Designing a nanobody against a DUF4340 domain-containing protein

The target is a DUF4340 domain-containing protein from Anaerolineae, and the sequence used here may be just one domain of it. The binder is a nanobody (VHH).

Target sequence: MNELIEVTYTSDAGSILPELQWHEEIIVNEDAVTFLRNGKTPDTKVNAGTWNVQTDEKTLQALFSALKNVDCANIKRIEPTDPPDGGGTETYILRFADETTCSLYFDPGTSYENGDFVVKPVQNFMQALAFPPEALNRYID

Starting nanobody: DVQLQASGGGSVQAGGSLRLSCVASQNILFMNSLGWYRQVPGSQRERVALIKDVEITYAGSVEGRFTISRDNAKNSIYLQMNNLKPEDSAVYYCRASRRDDYWGQGTQVTVSS

Backbone model:
């Protein structure tokens, strides 16, 4: 049985000043949700940290139920014909018990045929999360 | 599914100020664009202000008078409108998007001379 054991979302800032560039990850397994944010320079203005994110069992179960039967072989990358200049990137990674992965990488303008079978459940899950107050702003003020 | 509730509209004399609010039913931390739009009957909806990451842009007609902001703790987007003019009269709609667009129901702003 090739069981889904981990879901990872990553996001990186587009072309902005180096001290404002951020990297974010949400890492989800059956027990826990971890959110991290990092800056990319020693003088970063990014509010960096690693946080445990509270989620209810129903929300967590809904994510894994939606993703466990995704057919990664039917998800096809579509290159943009006229990609935008700049913009951020993001990644959706499903990791299975046998260590295989299903990965969607979005640079600006990229889409995936049948990609919504992964993207929509992950986005719905992220929107339902209750983040700790100290994680809510990307930048130190 | 994210729902947006716009408020803060009303009637004001020219030169006055209003603050519009838009409250989301879910967190807005990961929305890649947040904005305010306005529409006069019979016209297309026009973009007034946009937050995209750290970049904020305004329509030329409102620059220097309007300020868009966000408060992730309150799942809220704001538009501070100062020195209002009769041509600012419209229904104002908030928008939040990541991959789908979410729109508020609109709030009427009426500026009288």
């Amino acid at each position: 049985m090739n069981e889904l054991i981990e879901v990872t979302y990553t996001s990186d800032a587009g072309s902005i000043l180096p001290e404002l560039q951020w990297h974010e990850e949400i890492i989800v397994n059956e027990d826990a949700v971890t959110f991290l944010r990092n800056g990319k320079t020693p003088d970063t203005k990014v509010n960096a940290g690693t946080w445990n994110v509270q989620t209810d069992e129903k929300t967590l179960q809904a994510l894994f139920s939606a993703l466990k039967n995704v057919d990664c072989a039917n998800i096809k990358r579509i290159e943009p014909t006229d990609p935008p200049d700049g913009g951020g990137t993001e990644t959706y990674i499903l990791r299975f018990a046998d260590e295989t992965t299903c990965s969607l990488y979005f640079d600006p303008g990229t889409s995936y045929e049948n990609g919504d079978f992964v993207v929509k459940p992950v986005q719905n899950f992220m929107q339902a999360l209750a983040f700790p107050p100290e994680a809510l702003n990307r930048y130190i003020d | 599914d994210v729902q947006l509730q716009a408020s803060g509209g009303g009637s004001v004399q020219a030169g006055g100020s209003l603050r519009l609010s838009c409250v989301a039913s879910q967190n807005i931390l990961f929305m890649n664009s947040l904005g305010w739009y306005r529409q006069v009957p019979g016209s297309q909806r026009e973009r007034v202000a946009l937050i995209k990451d750290v970049e904020i842009t305004y329509a030329g007609s409102v620059e220097g008078r309007f300020t868009i902001s966000r408060d992730n703790a309150k799942n809220s987007i704001y538009l501070q409108m100062n020195n209002l003019k009769p041509e600012d009269s419209a229904v104002y709609y908030c928008r939040a998007s990541r991959r789908d667009d979410y729109w508020g129901q609109g709030t009427q702003v009426t500026v009288s001379s």

Residues are numbered sequentially along each chain, not by an antibody scheme. All structures are predicted, and the binding outcomes are computed from their interfaces rather than measured.

The site spans strands, helices and loops. The target's Ile26, Phe35, Met126 and Phe131 form a hydrophobic patch, with backbone groups from Met126 to Leu129 accessible beside it. Tyr9, Glu90 and Lys120 offer polar partners, while Ile16, Leu20, Trp22, Arg138 and Tyr139 make a mixed surface. The starting nanobody lays CDR1 on the patch, CDR3 on the polar region and CDR2 on the mixed surface. Each mutant is built on, and compared with, the working design, meaning the best one so far.

Mutant 1. F30W underperforms the starting design in silico. The binder's Phe30, in CDR1, rests against the target's Ile26, Phe35, Met126 and Phe131. With tryptophan there, the complex cannot be modelled with confidence, so the new contacts are unknown. Both residues are aromatic, but the larger indole may be too bulky for the space. Phe30 stays.

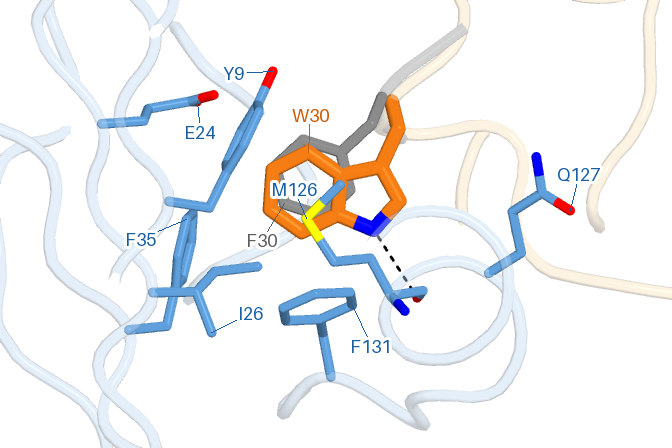
F30W near the target's Ile26, Phe35, Met126 and Phe131, with the old side chain in gray, the new one in orange and target residues in blue. The close-ups each come from a single predicted structure, whose polar contacts are dashed; a bond that most other predictions lack is treated as absent in the text.

Mutant 2. L29R/F30D ranks far lower than the working design. The binder's Leu29 normally joins Phe30 on the hydrophobic patch, touching the target's Phe35 and Phe131. The mutant yields no reliable binding geometry. Burying a charge against nonpolar surface costs hydration with little in return, which plausibly explains the drop, though the two mutations cannot be judged separately. Neither is kept.

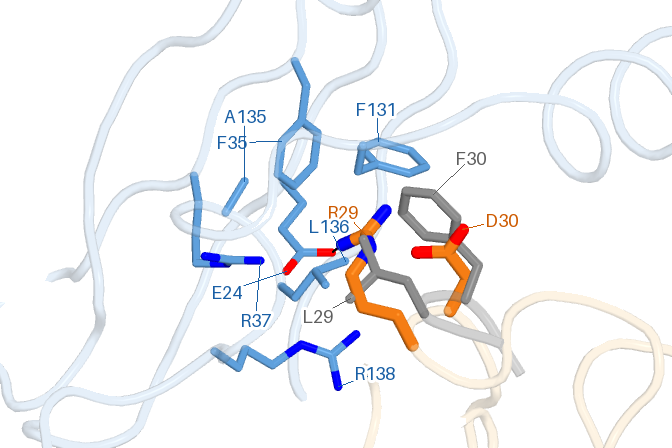
L29R/F30D, shown with target residues including Phe35, Phe131, Leu136 and Arg138.

Mutant 3. F30Y/Y102G ranks lower. The first mutation adds a hydroxyl to the CDR1 ring on the patch, and the second removes a CDR3 side chain that only grazes the target's Gln127. Again the prediction is too uncertain to read contacts from. The hydroxyl may suit the patch poorly, or glycine may loosen CDR3, and this pair cannot tell us which. The working design is unchanged.

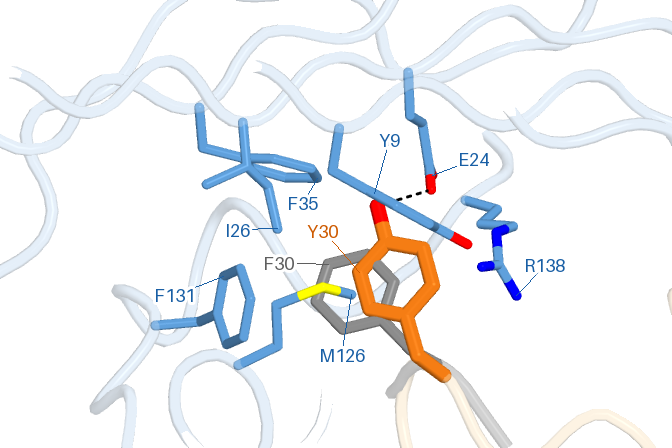
The F30Y mutation beside the target's Glu24, Ile26, Phe35, Met126 and Phe131.

Mutant 4. With N27S/Y102R, the design underperforms in silico. The side chain of the binder's Asn27, in CDR1, hydrogen bonds to the target backbone at Met126, Gln127 and Leu129, and lies against Gln127 and Phe131. Serine retains the backbone-to-backbone bond and the packing with Gln127, but loses the side-chain bonds and the Phe131 contact. Arg102 finds no consistent partner. New contacts from the binder's Phe30 to Tyr9 and Arg98 to Ser11 do not compensate. Serine is probably too short to replace the amide, although Y102R may share the blame. Both are dropped.

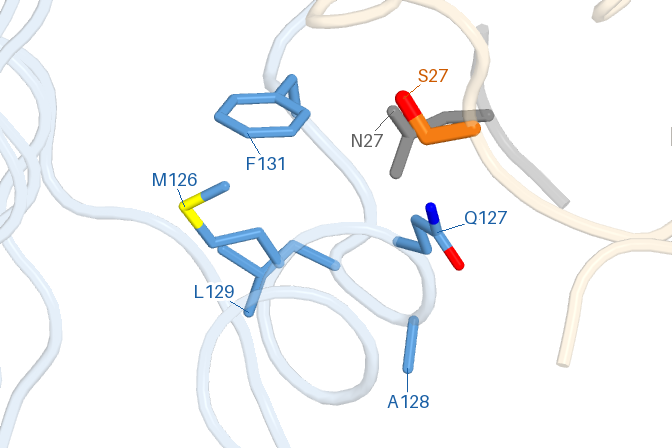
N27S against the target's stretch from Met126 to Leu129, with Phe131.

Mutant 5. Y102D, on its own, ranks lower. Aspartate has no stable contact with the target, where tyrosine brushed Gln127. Elsewhere, the binder's Val2 and the Asn27 side chain lose their interactions with Gln127, and its Arg99 leaves Val119. Meanwhile, the binder's Leu29 gains a backbone hydrogen bond to Arg138, and its Val54 reaches Leu20. Tyr102 may therefore support the surrounding interface more than its own faint contact suggests, and it stays.

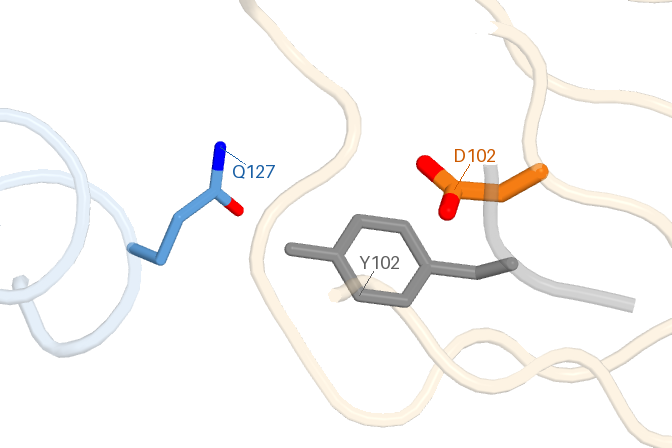
Y102D and the target's Gln127.

Mutant 6. L29G/F30Y falls far lower in the ranking, and no trustworthy complex emerges. Glycine removes the CDR1 side chain that covers the target's Phe35 and Phe131, while tyrosine makes the adjacent ring more polar. Both mutants that replace Leu29 have done especially badly, which suggests that its hydrophobic bulk matters. Each also changes Phe30, however, so this remains an inference. The original pair is retained.

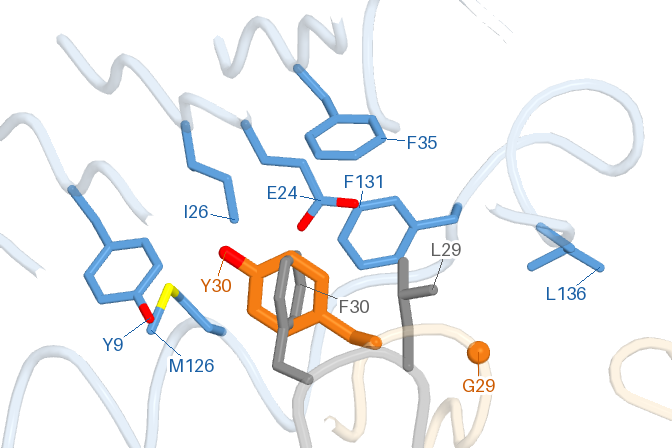
L29G/F30Y with the target's Ile26, Phe35, Met126, Phe131 and Leu136.

Mutant 7. V54S ranks about level with the working design. The binder's Val54, in CDR2, contacts the target's Ile16 and Tyr139. Serine gives up Ile16, stays against Tyr139 and adds a hydrogen bond to it. The binder's Leu29 also bonds through its backbone to Arg138, and its Phe30 picks up Tyr9. The gains appear to balance the lost nonpolar contact, so a small polar residue is tolerated here. Without an advantage, it is not adopted.

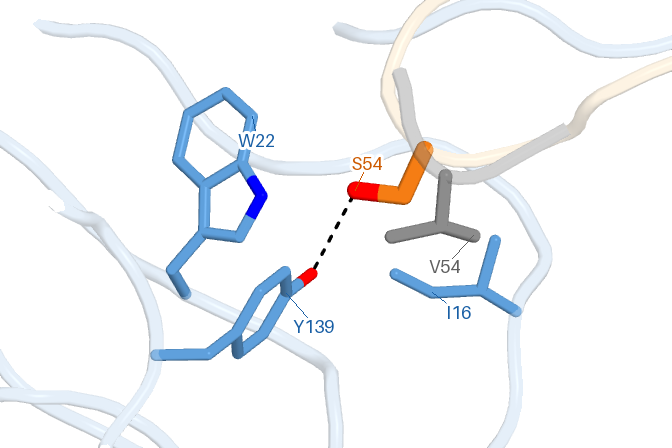
V54S among the target's Ile16, Trp22 and Tyr139.

Mutant 8. R98K performs much the same in silico. The binder's Arg98, in CDR3, hydrogen bonds to the target's Tyr9, forms a salt bridge with Glu90 and lies against Gln123. Lysine reproduces all of this. It too is long and positively charged, so arginine's guanidinium group seems to offer nothing special here. The working design keeps Arg98.

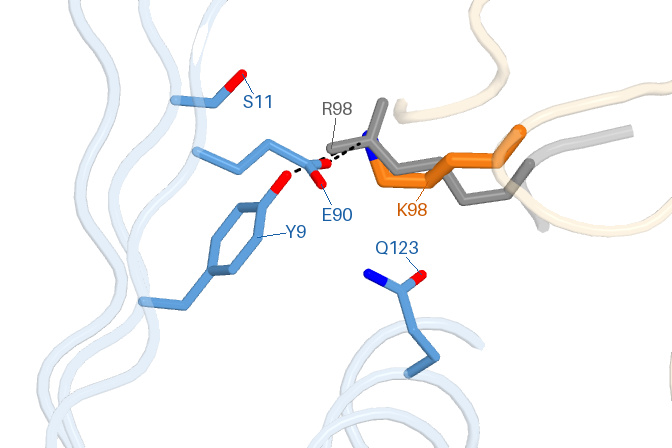
R98K with the target's Tyr9, Ser11, Glu90 and Gln123.

Mutant 9. N27A underperforms in silico. Alanine lacks the amide with which the binder's Asn27 grips the target backbone at Met126, Gln127 and Leu129, and the model no longer settles on a dependable arrangement. Because this mutation comes alone, it shows that Asn27 itself matters to the prediction, probably by fixing CDR1 beside the patch. Asparagine remains.

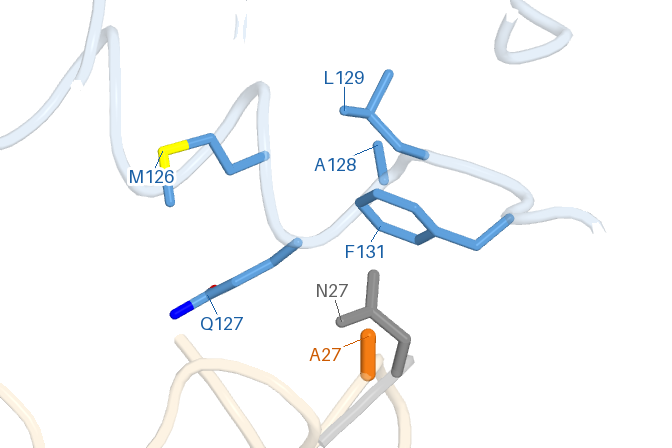
N27A beside the target's Met126, Gln127, Leu129 and Phe131.

Mutant 10. R98Q outperforms the working design in silico. Glutamine preserves this CDR3 position's hydrogen bond to the target's Tyr9 and its contact with Gln123, and replaces the Glu90 salt bridge with a neutral hydrogen bond. The binder's Phe30 gains Tyr9, its Asn32 bonds to Arg138, and its Arg99 shifts from Val119 to Gln123. Since Arg99 already pairs with Glu90, a neighbouring positive charge may be unnecessary, and a neutral amide is cheaper to desolvate. That reading also fits the tie between arginine and lysine. R98Q is carried forward.

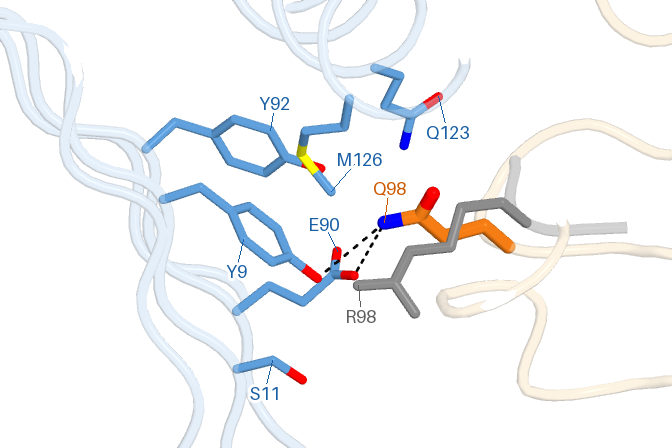
R98Q with the target's Tyr9, Glu90, Tyr92 and Gln123.

Mutant 11. N27I/V54F ranks lower than the new working design. In CDR1, isoleucine still touches the target's Gln127 and Phe131, but the hydrogen bonds made at position 27 are gone. In CDR2, phenylalanine stays on Tyr139 and exchanges Ile16 for Leu20. The binder also loses contacts from Phe30 to Met126, Asn32 to Arg138 and Asp53 to Trp22. Nonpolar packing probably cannot replace the Asn27 bonds, but the bulky ring at position 54 could contribute too. Neither mutation is kept.

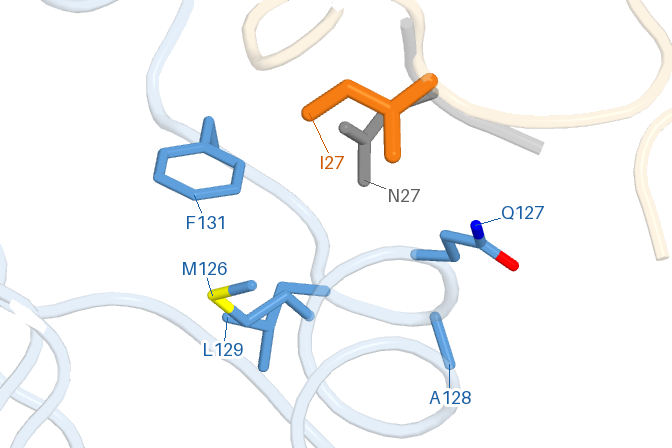
The N27I mutation alongside the target's Met126, Gln127, Leu129 and Phe131.

Mutant 12. N27H also ranks lower. Histidine keeps the backbone bond to the target's Gln127, the side-chain bond to the Leu129 backbone, and the packing against Gln127 and Phe131. It loses the side-chain bonds to the Met126 and Gln127 backbone. Nearby, the binder's Val2 parts from Gln127, its Leu29 from Phe131 and its Phe30 from Tyr9. Even a polar substitute falls short, suggesting that the size and geometry of the amide count. Asn27 stays.

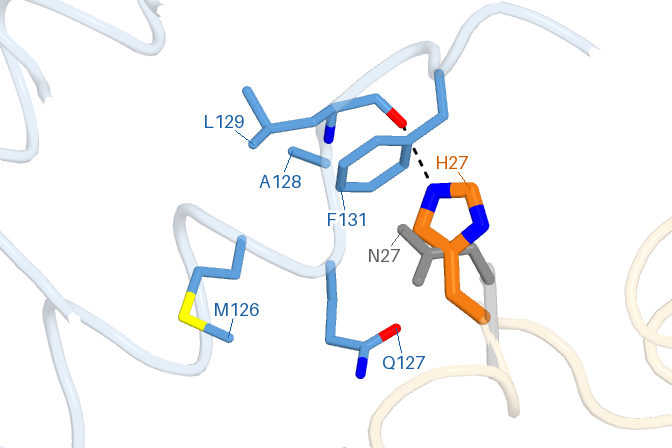
N27H next to the target's Met126, Gln127, Leu129 and Phe131.

Mutant 13. D53E/V54P outperforms the working design in silico. In CDR2, the binder's Asp53 lay against the target's Trp22, whereas the longer glutamate forms a salt bridge with Arg138. The binder's Asn32 loses its bond to that arginine. Proline keeps valine's contacts with Ile16 and Tyr139 and adds Leu20. Charge pairing and a compact ring that stiffens the loop are both plausible benefits, but neither mutation is tested alone, so the credit belongs to the pair. Both enter the working design.

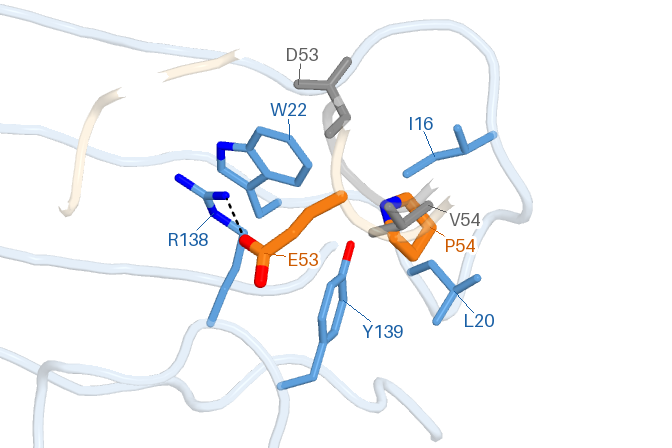
D53E/V54P with the target's Ile16, Leu20, Trp22, Arg138 and Tyr139.

Mutant 14. F30Y, now by itself, underperforms in silico. Tyrosine retains the CDR1 ring's contacts with the target's Tyr9, Ile26, Phe35, Met126 and Phe131, and adds packing and a hydrogen bond with Glu24. However, the binder's Leu29 loses Phe35 and Leu136, and its Arg99 loses a hydrogen bond to the Thr110 backbone. Making room for the hydroxyl may shift the binder at its neighbours' expense, so an extra hydrogen bond need not be a net gain. Phe30 is retained.

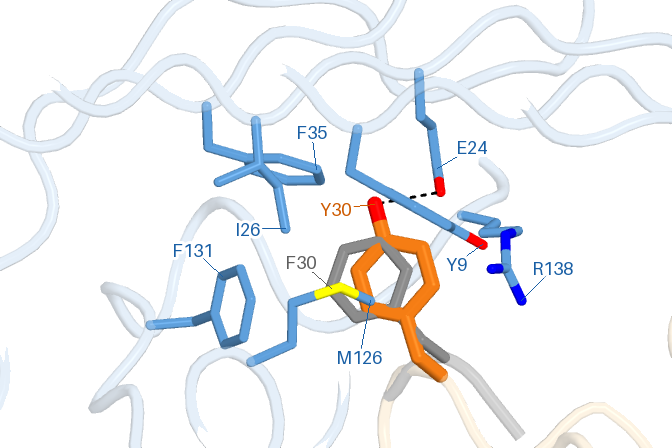
F30Y among the target's Tyr9, Glu24, Ile26, Phe35, Met126 and Phe131.

Mutant 15. P54L ranks far lower. Leucine touches the target's Leu20 and Tyr139 but misses Ile16. The salt bridge from the binder's Glu53 to Arg138 disappears, as do the links from its Leu29 to Leu136 and its Arg99 to Thr110. Serine lost Ile16 without penalty in an earlier background, so that contact is unlikely to be the whole explanation. More probably, leucine's bulk or the loss of proline's rigidity unsettles CDR2 and the placement of Glu53. Pro54 stays.

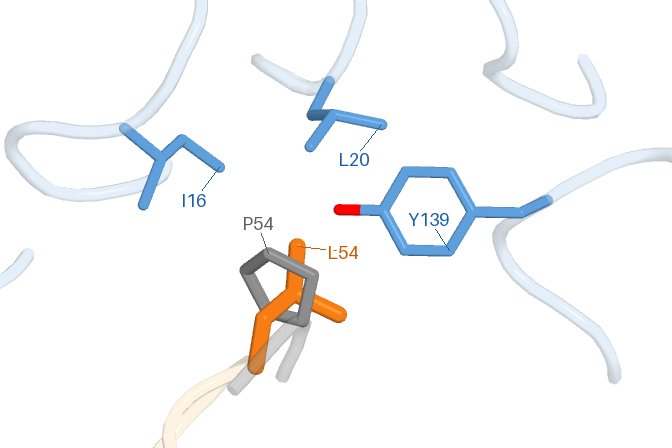
P54L with the target's Ile16, Leu20 and Tyr139.

The best design overall is mutant 13, which carries D53E/V54P/R98Q. It ranks far higher than the starting nanobody, although its interface is predicted with only moderate confidence.

Final nanobody: DVQLQASGGGSVQAGGSLRLSCVASQNILFMNSLGWYRQVPGSQRERVALIKEPEITYAGSVEGRFTISRDNAKNSIYLQMNNLKPEDSAVYYCRASQRDDYWGQGTQVTVSS

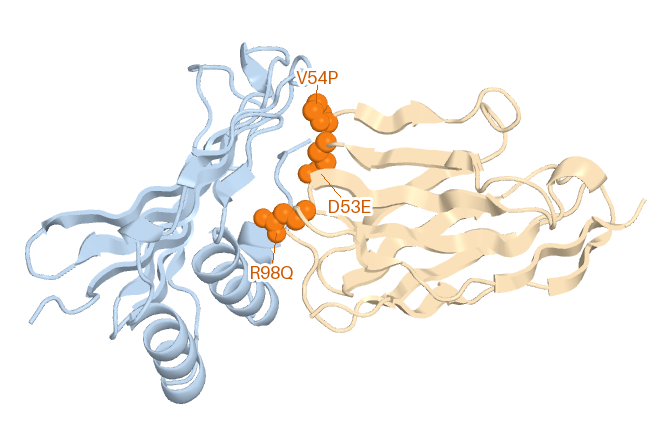
The whole final complex, with the target in pale blue, the binder in pale orange and the side chains that differ from the start as orange spheres.

What does this target want from a binder? In CDR1, the predictions favor asparagine at position 27 to bond with the target backbone, and leucine and phenylalanine at 29 and 30 to cover the patch around the target's Phe35 and Phe131. In CDR2, they favor glutamate at 53, facing Arg138, together with proline at 54 against Ile16, Leu20 and Tyr139. In CDR3, they favor neutral glutamine at 98, bonding to Tyr9 and Glu90. The binder's Arg99 and Asp100 form modelled salt bridges with Glu90 and Lys120, but are never varied. The predictions argue against replacing the binder's Asn27, enlarging its Phe30 or putting charges on the patch, and against leucine at 54 or aspartate in place of Tyr102.